Researcher: Which surface does the binder cover on this target, an HD-GYP domain-containing protein from Chloroflexota?

The target sequence is: MDTEFPATFDAMLANLTHALDGRDGSGANHGANVAELTVHLARALGIPESELIHYERGARLHDIGKVRVPETILLKPGSLTDQEFQIVRRHTTFGFEMLAPIELLRVAADIALAHHEHWDGSGYPRGLRGEAIPLPARVFAVVDVWDAVTSDRPYRGRWTRARAMEHIRALAGTQFDPKITRVFLEIIPDHFAME

The starting nanobody is: QVQLQESGGGSVQAGGSLRLSCVASGSPLSKYVNDWYRQAPGKQRELVAGILIKGSLTYGDFVKGRFTISRDNAKNTVYLQMDSLKPEDTAVYYCAAGLIGPYGIDGYYWGHGTQVTVSS

Predicted starting complex, target first:
């Protein structure tokens, strides 16, 4: 299972995610940054050590489905139309289709499919609510938003950490699982003290 | 989709005031993080002021109490009152509405910008 082909398999995943990182304008280290923080959060939530590799892989691969989204939409300056947003949203289902056949990546497939579901049922692609959302996807969702707002983007400077924490706190119970959000906010100062 | 249009920019002497407006159409601004960003030539866009989803206000450190952000939900409009303006406030000011998590630059919807010029 997670002990089979560990170094070779993870090296192949790293190469694949490196190729992906260049497509959407995110930083070259996005996959690594979200993977590290996702594992830290999962551990703080009491996820067994033997399962953390699956959270790490899922975080690295959450956006793999973007290889099937046209670059003209992915890199479009300015606002997307509703039709263009529908196309972008399909990266979740495309990612699931790519990962689900691979036994070692079933948790990663869940993350790819569900990482835009919202705790209150207002997310996509399925509109899952609460604990119907796979736990790994609920964990990753908080990290994904944190990284998005604390990173520089081509058209926007990064937020301060204080602003990012306030934003995430405000979304507990709507976008995010409230228990996971509380734990995230408790660990994030220590995480940056170690960096 | 939400569309944003800024107005109220212009030229003013140092110490003066301007009020920027951002009218939204297509969706209520209350569904979004509502921000004003500014960009001077050769610089990155920086956050000036924002209203988070639950109404909490944030300001860039350089603001130092000189600017006030507010929202009128009935008019679907966000305002930036800028007082005690300084020459270093000269920039294009952009209204933004953010849904964080969607892909590409589409985590934010942006207006076209309005120029603010402060002469000494």
């Amino acid at each position: 299972m997670d002990t089979e082909f560990p170094a070779t398999f993870d090296a192949m995943l790293a190469n694949l995610t490196h190729a992906l990182d260049g497509r959407d304008g995110s930083g070259a280290n996005h996959g690594a940054n979200v993977a590290e923080l996702t594992v830290h959060l999962a551990r703080a939530l009491g996820i067994p050590e033997s399962e953390l590799i699956h959270y790490e892989r899922g975080a690295r691969l959450h956006d793999i489905g973007k290889v099937r989204v046209p670059e003209t939409i992915l890199l479009k300056p300015g606002s997307l139309t509703d039709q263009e947003f529908q196309i972008v949203r399909r990266h979740t289902t495309f990612g699931f289709e790519m990962l689900a056949p691979i036994e070692l990546l079933r948790v990663a497939a869940d993350i790819a499919l569900a990482h835009h579901e919202h705790w209150d049922g207002s997310g996509y692609p399925r509109g899952l609510r609460g604990e119907a959302i796979p736990l790994p996807a609920r964990v990753f969702a908080v990290v994904d938003v944190w990284d998005a707002v604390t990173s520089d983007r081509p058209y926007r400077g990064r937020w301060t950490r204080a602003r990012a924490m306030e934003h995430i706190r405000a979304l507990a119970g709507t976008q995010f699982d409230p228990k996971i959000t509380r734990v995230f906010l408790e660990i994030i100062p220590d995480h940056f003290a170690m960096e | 989709q939400v569309q944003l249009q800024e107005s109220g920019g212009g030229s003013v002497q140092a110490g003066g005031s301007l009020r920027l407006s951002c009218v939204a159409s297509g969706s209520p601004l209350s569904k979004y993080v509502n921000d004003w960003y500014r960009q001077a030539p050769g610089k990155q866009r920086e956050l000036v002021a924002g209203i988070l989803i639950k109404g909490s206000l944030t300001y860039g450190d350089f603001v130092k109490g000189r600017f006030t952000i507010s929202r009128d939900n009935a008019k679907n409009t966000v305002y930036l009152q800028m007082d005690s303006l300084k020459p270093e406030d000269t920039a294009v000011y952009y209204c933004a509405a953010g849904l964080i998590g969607p892909y590409g630059i589409d985590g934010y919807y942006w207006g076209h910008g309005t120029q603010v010029t402060v002469s000494s």

Modeller: It covers a patch of helices and loops. Every structure and outcome here is computed, with nothing measured in a lab. Numbering is sequential along each chain, without an antibody scheme. The binder's CDR1, CDR2 and nearby framework gather around target W159, R163, E166 and H167, while CDR3 reaches from target V149 across to F85 and V88.

Researcher: Call the best design so far the parent sequence. Is S56A+P102S+Y103S likely to gain or lose affinity?

Modeller: Likely to gain, so it becomes the parent sequence. In CDR2, A56 gives up a hydrogen bond to target E166. In CDR3, S102 only grazes target H116, much as proline does, and S103 trades packing on target V88 for faint contact with K66 and H116. These thinner contacts don't explain the gain, and no single edit can take the credit.

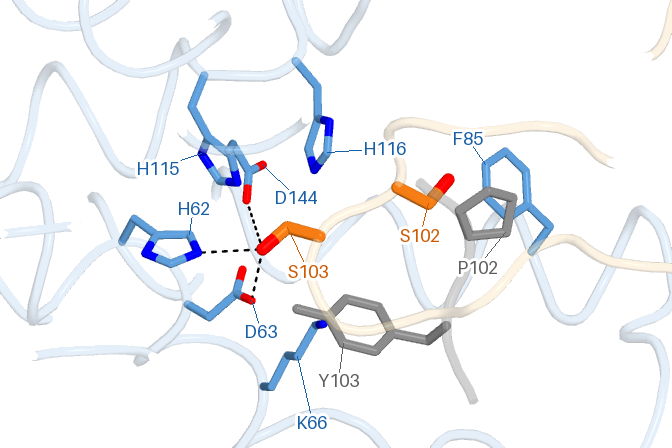
Y103S and P102S near target K66, F85 and H116, with the old binder laid onto the new pose, old side chains gray, new ones orange and target residues blue. Throughout, dashed lines are the polar contacts of just the one model drawn; the description keeps to bonds found in a majority of the models.

Researcher: What's the likely effect of L52Y?

Modeller: Likely a large loss in binding. L52 in CDR2 nestles among target W159, R163, E166 and H167, whereas the tyrosine design has no reliable bound structure. The ring may be too bulky for that space.

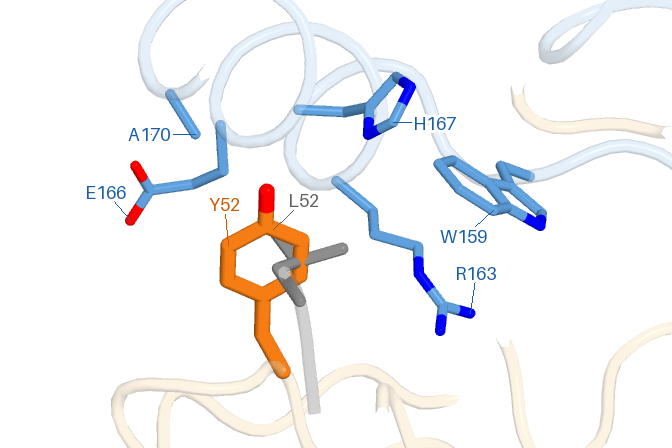
L52Y among target W159, R163, E166 and H167.

Researcher: Is D35G+T58S a poorer binder than the parent sequence?

Modeller: Yes, it is predicted to be far poorer. Both parent residues hold target R163: D35 in CDR1 through a salt bridge, and T58 in CDR2 through a hydrogen bond and packing. The design cannot be placed with confidence. Removing the charge and a methyl group may loosen that hold, though their shares are unknown.

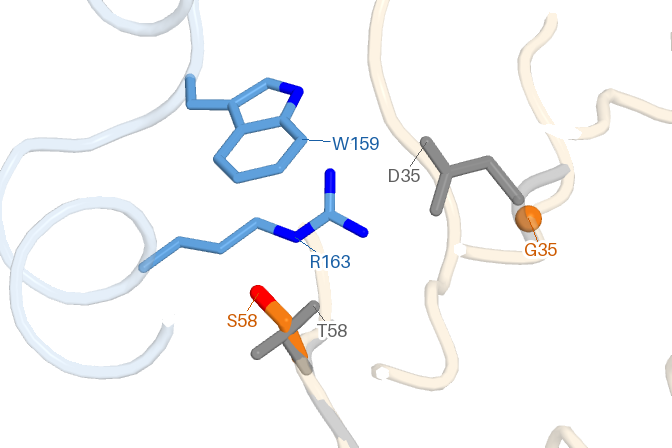
D35G and T58S laid onto the earlier pose, near target W159 and R163.

Researcher: Which direction does affinity move with T58L+D106Q?

Modeller: Sharply downward in the prediction, with no dependable pose. Leucine lacks the hydroxyl for T58's hydrogen bond to target R163, a plausible cause. D106 in CDR3 has no stable target contact in the parent sequence, but its edit could still contribute.

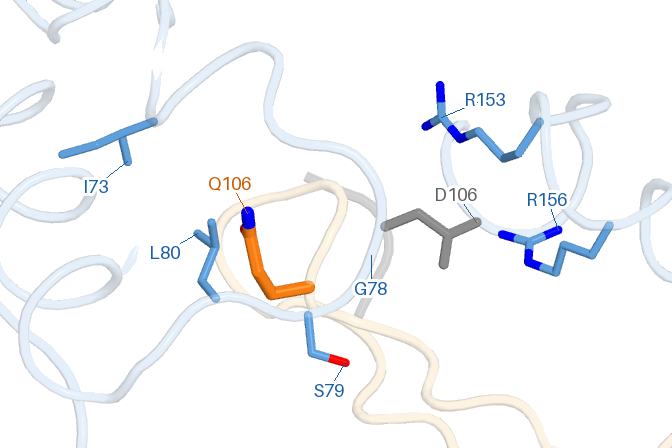
D106Q laid onto the earlier pose, near target S79, L80, R153 and R156.

Researcher: If the parent sequence acquires V33L+L52R+Y108F, where would binding move?

Modeller: Far downward, most likely. V33 in CDR1, L52 in CDR2 and Y108 in CDR3 all meet target W159, and their replacements leave the pose uncertain. Arginine would put a positive charge beside target R163, and phenylalanine lacks Y108's hydrogen-bonding hydroxyl. Either could hurt, as could the extra bulk of binder L33.

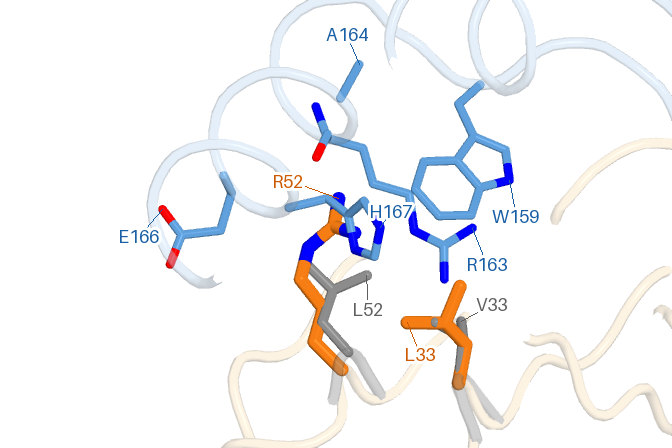
L52R and V33L laid onto the earlier pose, near target W159, R163 and H167.

Researcher: Consider S102H+I105Y. Does it raise, lower or preserve binding?

Modeller: It raises predicted binding, and this design becomes the parent sequence. Where S102 only brushes target H116, H102 hydrogen-bonds to target R89 and, through its backbone, Y124. Binder position 105 leaves target V88 to rest on L80 and hydrogen-bond to the backbone of K76 and G78. Binder I100 also gains contact with target V145, and binder G101 with target H116. Together, the polar rings appear to seat CDR3 more fully.

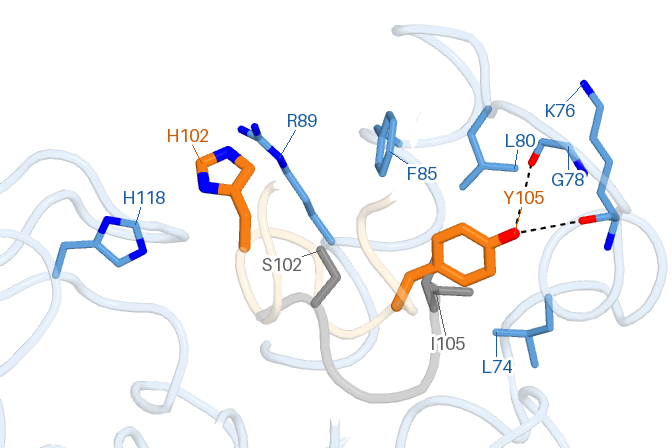
S102H and I105Y near target K76, G78, L80 and R89.

Researcher: Is S103Y likely to gain or lose affinity?

Modeller: Likely neither; affinity probably holds, and S103 stays. Both side chains lie against target F85, so the ring seems to add little. Binder I100 loses its contact with target V145 at no clear net cost.

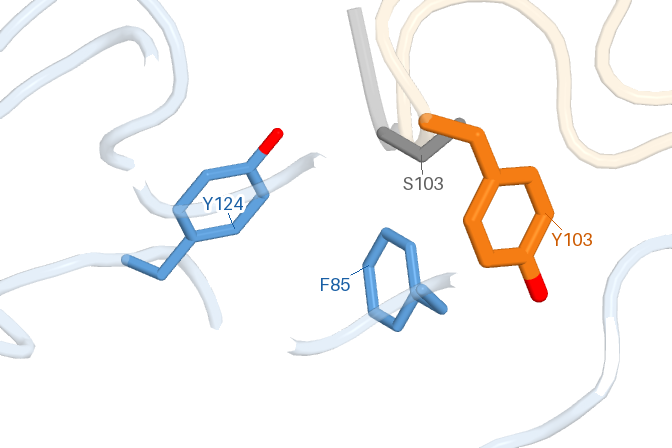
S103Y near target F85 and Y124.

Researcher: What's the likely effect of I100W?

Modeller: Likely a large gain in binding, making this the parent sequence. I100 in CDR3 touches target V145, V149 and W159. Tryptophan keeps those, reaches target A148 and H167, and hydrogen-bonds through its backbone to target Q175. Its broad ring probably fills this largely hydrophobic pocket better. Binder Q1 now meets target L80, and G101 bonds to target H118, although framework Y37 and R45 lose hydrogen bonds.

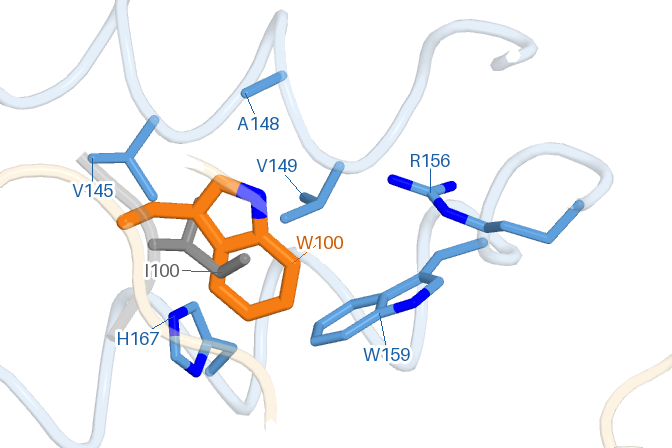
I100W among target V145, A148, V149, W159 and H167.

Researcher: Is L52M a poorer binder than the parent sequence?

Modeller: Yes, a far poorer one is predicted. Methionine retains contact with target W159, R163 and H167 but loses E166. The backbone bonds from binder W100 and G101 to target Q175 and H118 also vanish. Hydrophobicity alone seems insufficient here; leucine's branched shape may matter.

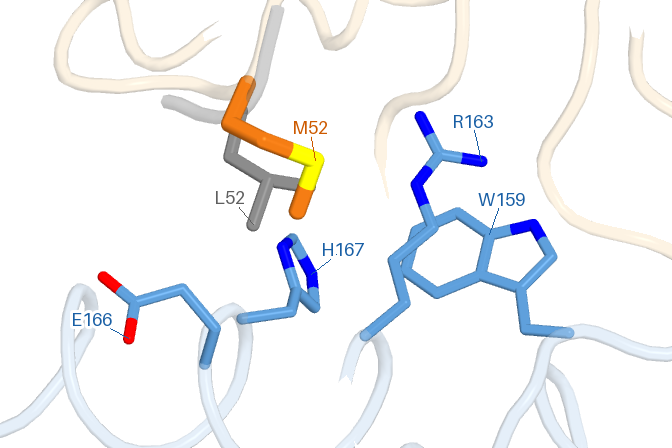
L52M among target W159, R163, E166 and H167.

Researcher: Which direction does affinity move with Y105W?

Modeller: Downward, as modelled. In the parent sequence, Y105 lies against target L80 and F85, while tryptophan only skims target L74, K76 and G78. Binder Q1 also loses its packing on target L80. The larger ring apparently fits this loop surface less well.

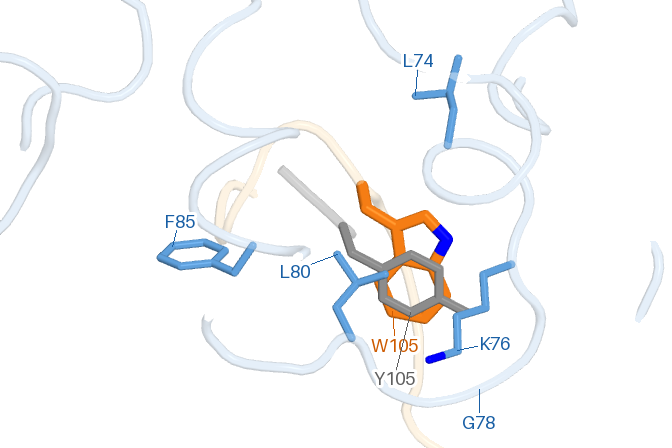
Y105W near target L74, K76, G78, L80 and F85.

Researcher: If the current parent sequence acquires L52Y, where would binding move?

Modeller: Steeply downward, most likely. Leucine's packing against target W159, R163, E166 and H167 again gives way to an unresolved pose. The remodelled CDR3 does not appear to compensate for tyrosine here.

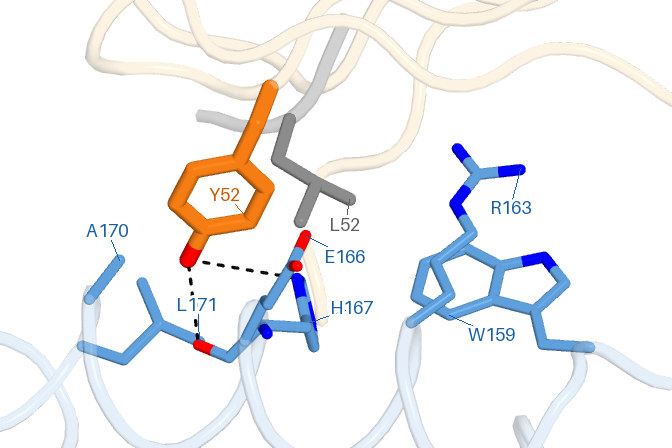
L52Y near target W159, R163, E166, H167 and L171.

Researcher: Consider K54N+Y105M+Y109L. Does it raise, lower or preserve binding?

Modeller: It lowers predicted binding. In CDR2, N54 swaps a hydrogen bond to target A170's backbone for one to E166. In CDR3, M105 leaves target L80 and F85 for glancing contacts with L74 and K76, and L109 shifts from target F85 to S79. Losing the aromatic rings around F85 may be the cost, but the edits aren't separated.

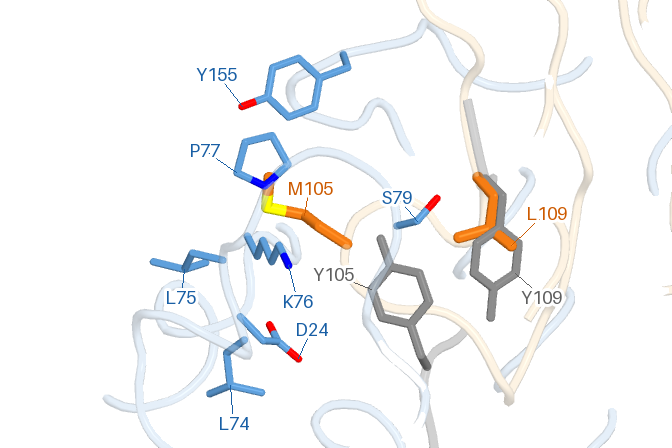
Y105M and Y109L near target L74, K76 and S79, with the old binder laid onto the new pose.

Researcher: Is H102S+Y105L likely to gain or lose affinity?

Modeller: Likely to lose a great deal. H102 rests on target H118 and bonds through its backbone to target R89, whereas serine merely brushes target F85. L105 keeps target L80 but exchanges F85 for L74. Binder G101 also loses its bond to target H118, suggesting that the smaller pair anchors CDR3 poorly.

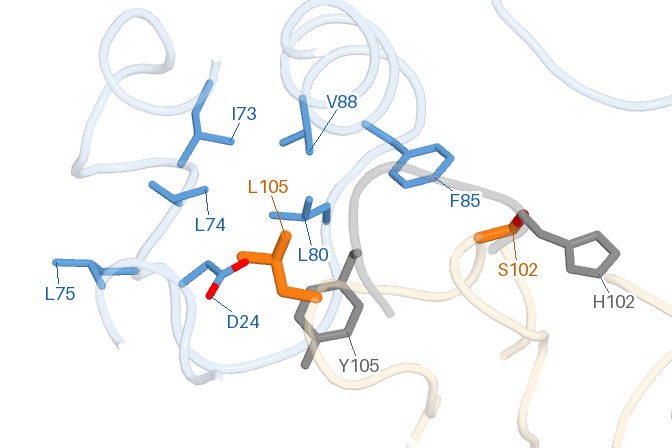
H102S and Y105L near target L74, L80, F85 and V88.

Researcher: What's the likely effect of W100L?

Modeller: Likely a large loss in binding. Leucine keeps target V149, W159, H167 and the backbone bond to Q175, but no longer reaches V145 or A148. Binder G101 and H102 lose their contacts with target H118. Like isoleucine, leucine seems too small for the pocket.

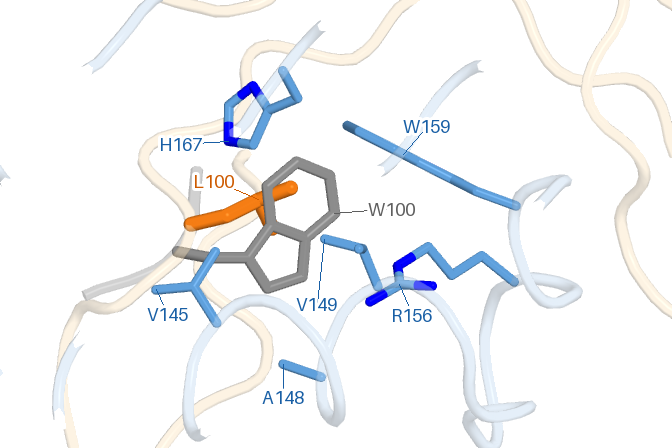
W100L among target V145, A148, V149, W159 and H167.

Researcher: Is L52T+K54W+G104Q a poorer binder than the parent sequence?

Modeller: Yes, it is expected to be much poorer, and no trustworthy pose emerges. The edits replace L52 in its niche by target W159, K54 at target A170, and G104 in CDR3, whose backbone bonds to target Y124. Losing leucine might suffice, given the earlier designs, though added bulk at the other sites could also interfere.

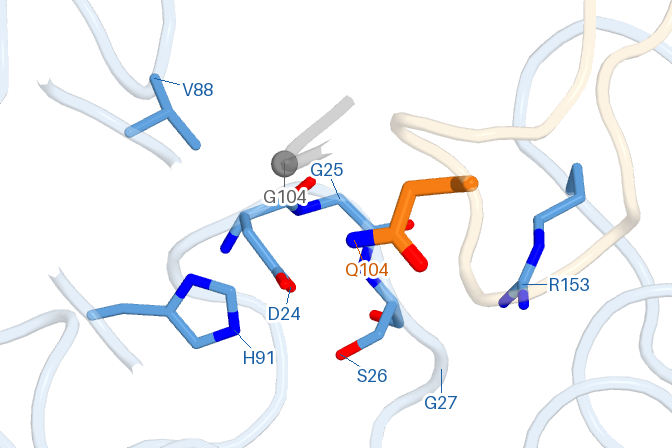
G104Q laid onto the earlier pose, near target D24, V88, H91 and R153.

Researcher: Which direction does affinity move with G50T?

Modeller: Far downward, by prediction. G50 in CDR2 lies just within reach of target R163, and the threonine design finds no convincing placement. A side chain here may crowd that arginine.

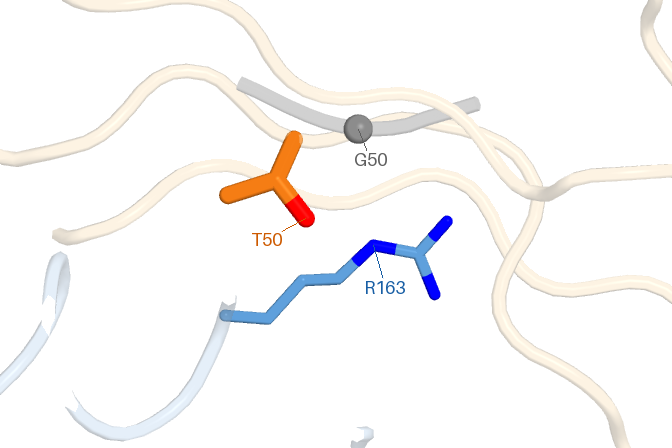
G50T beside target R163.

Researcher: Which design comes out best overall?

Modeller: The one carrying S56A+I100W+P102H+Y103S+I105Y. It is predicted to bind far better than the starting nanobody, and its interface is modelled with confidence.

Its sequence is: QVQLQESGGGSVQAGGSLRLSCVASGSPLSKYVNDWYRQAPGKQRELVAGILIKGALTYGDFVKGRFTISRDNAKNTVYLQMDSLKPEDTAVYYCAAGLWGHSGYDGYYWGHGTQVTVSS

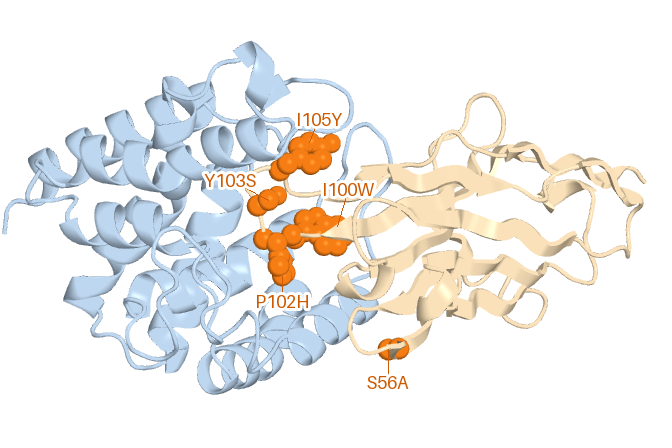
The final complex, with the target pale blue, the binder pale orange and side chains that differ from the start as orange spheres.

Researcher: What does this target want from a binder?

Modeller: The predictions favor a large aromatic at binder position 100, where tryptophan outperforms isoleucine and leucine against target V145, A148, V149, W159 and H167. At binder position 52 they favor leucine, with both tyrosine and methionine faring far worse. Around target R163, they favor keeping the binder's tiny G50 and, on evidence from combined edits, acidic D35 and hydroxyl-bearing T58.

In CDR3, they favor the polar rings H102 and Y105 together, the first by target R89 and H118, the second on target L80 and F85. Binder position 103 accepts serine or tyrosine. They argue against shrinking that pair, enlarging Y105 to tryptophan, or disturbing the residues around target R163. Extra bulk seems to help only where the target has room to receive it.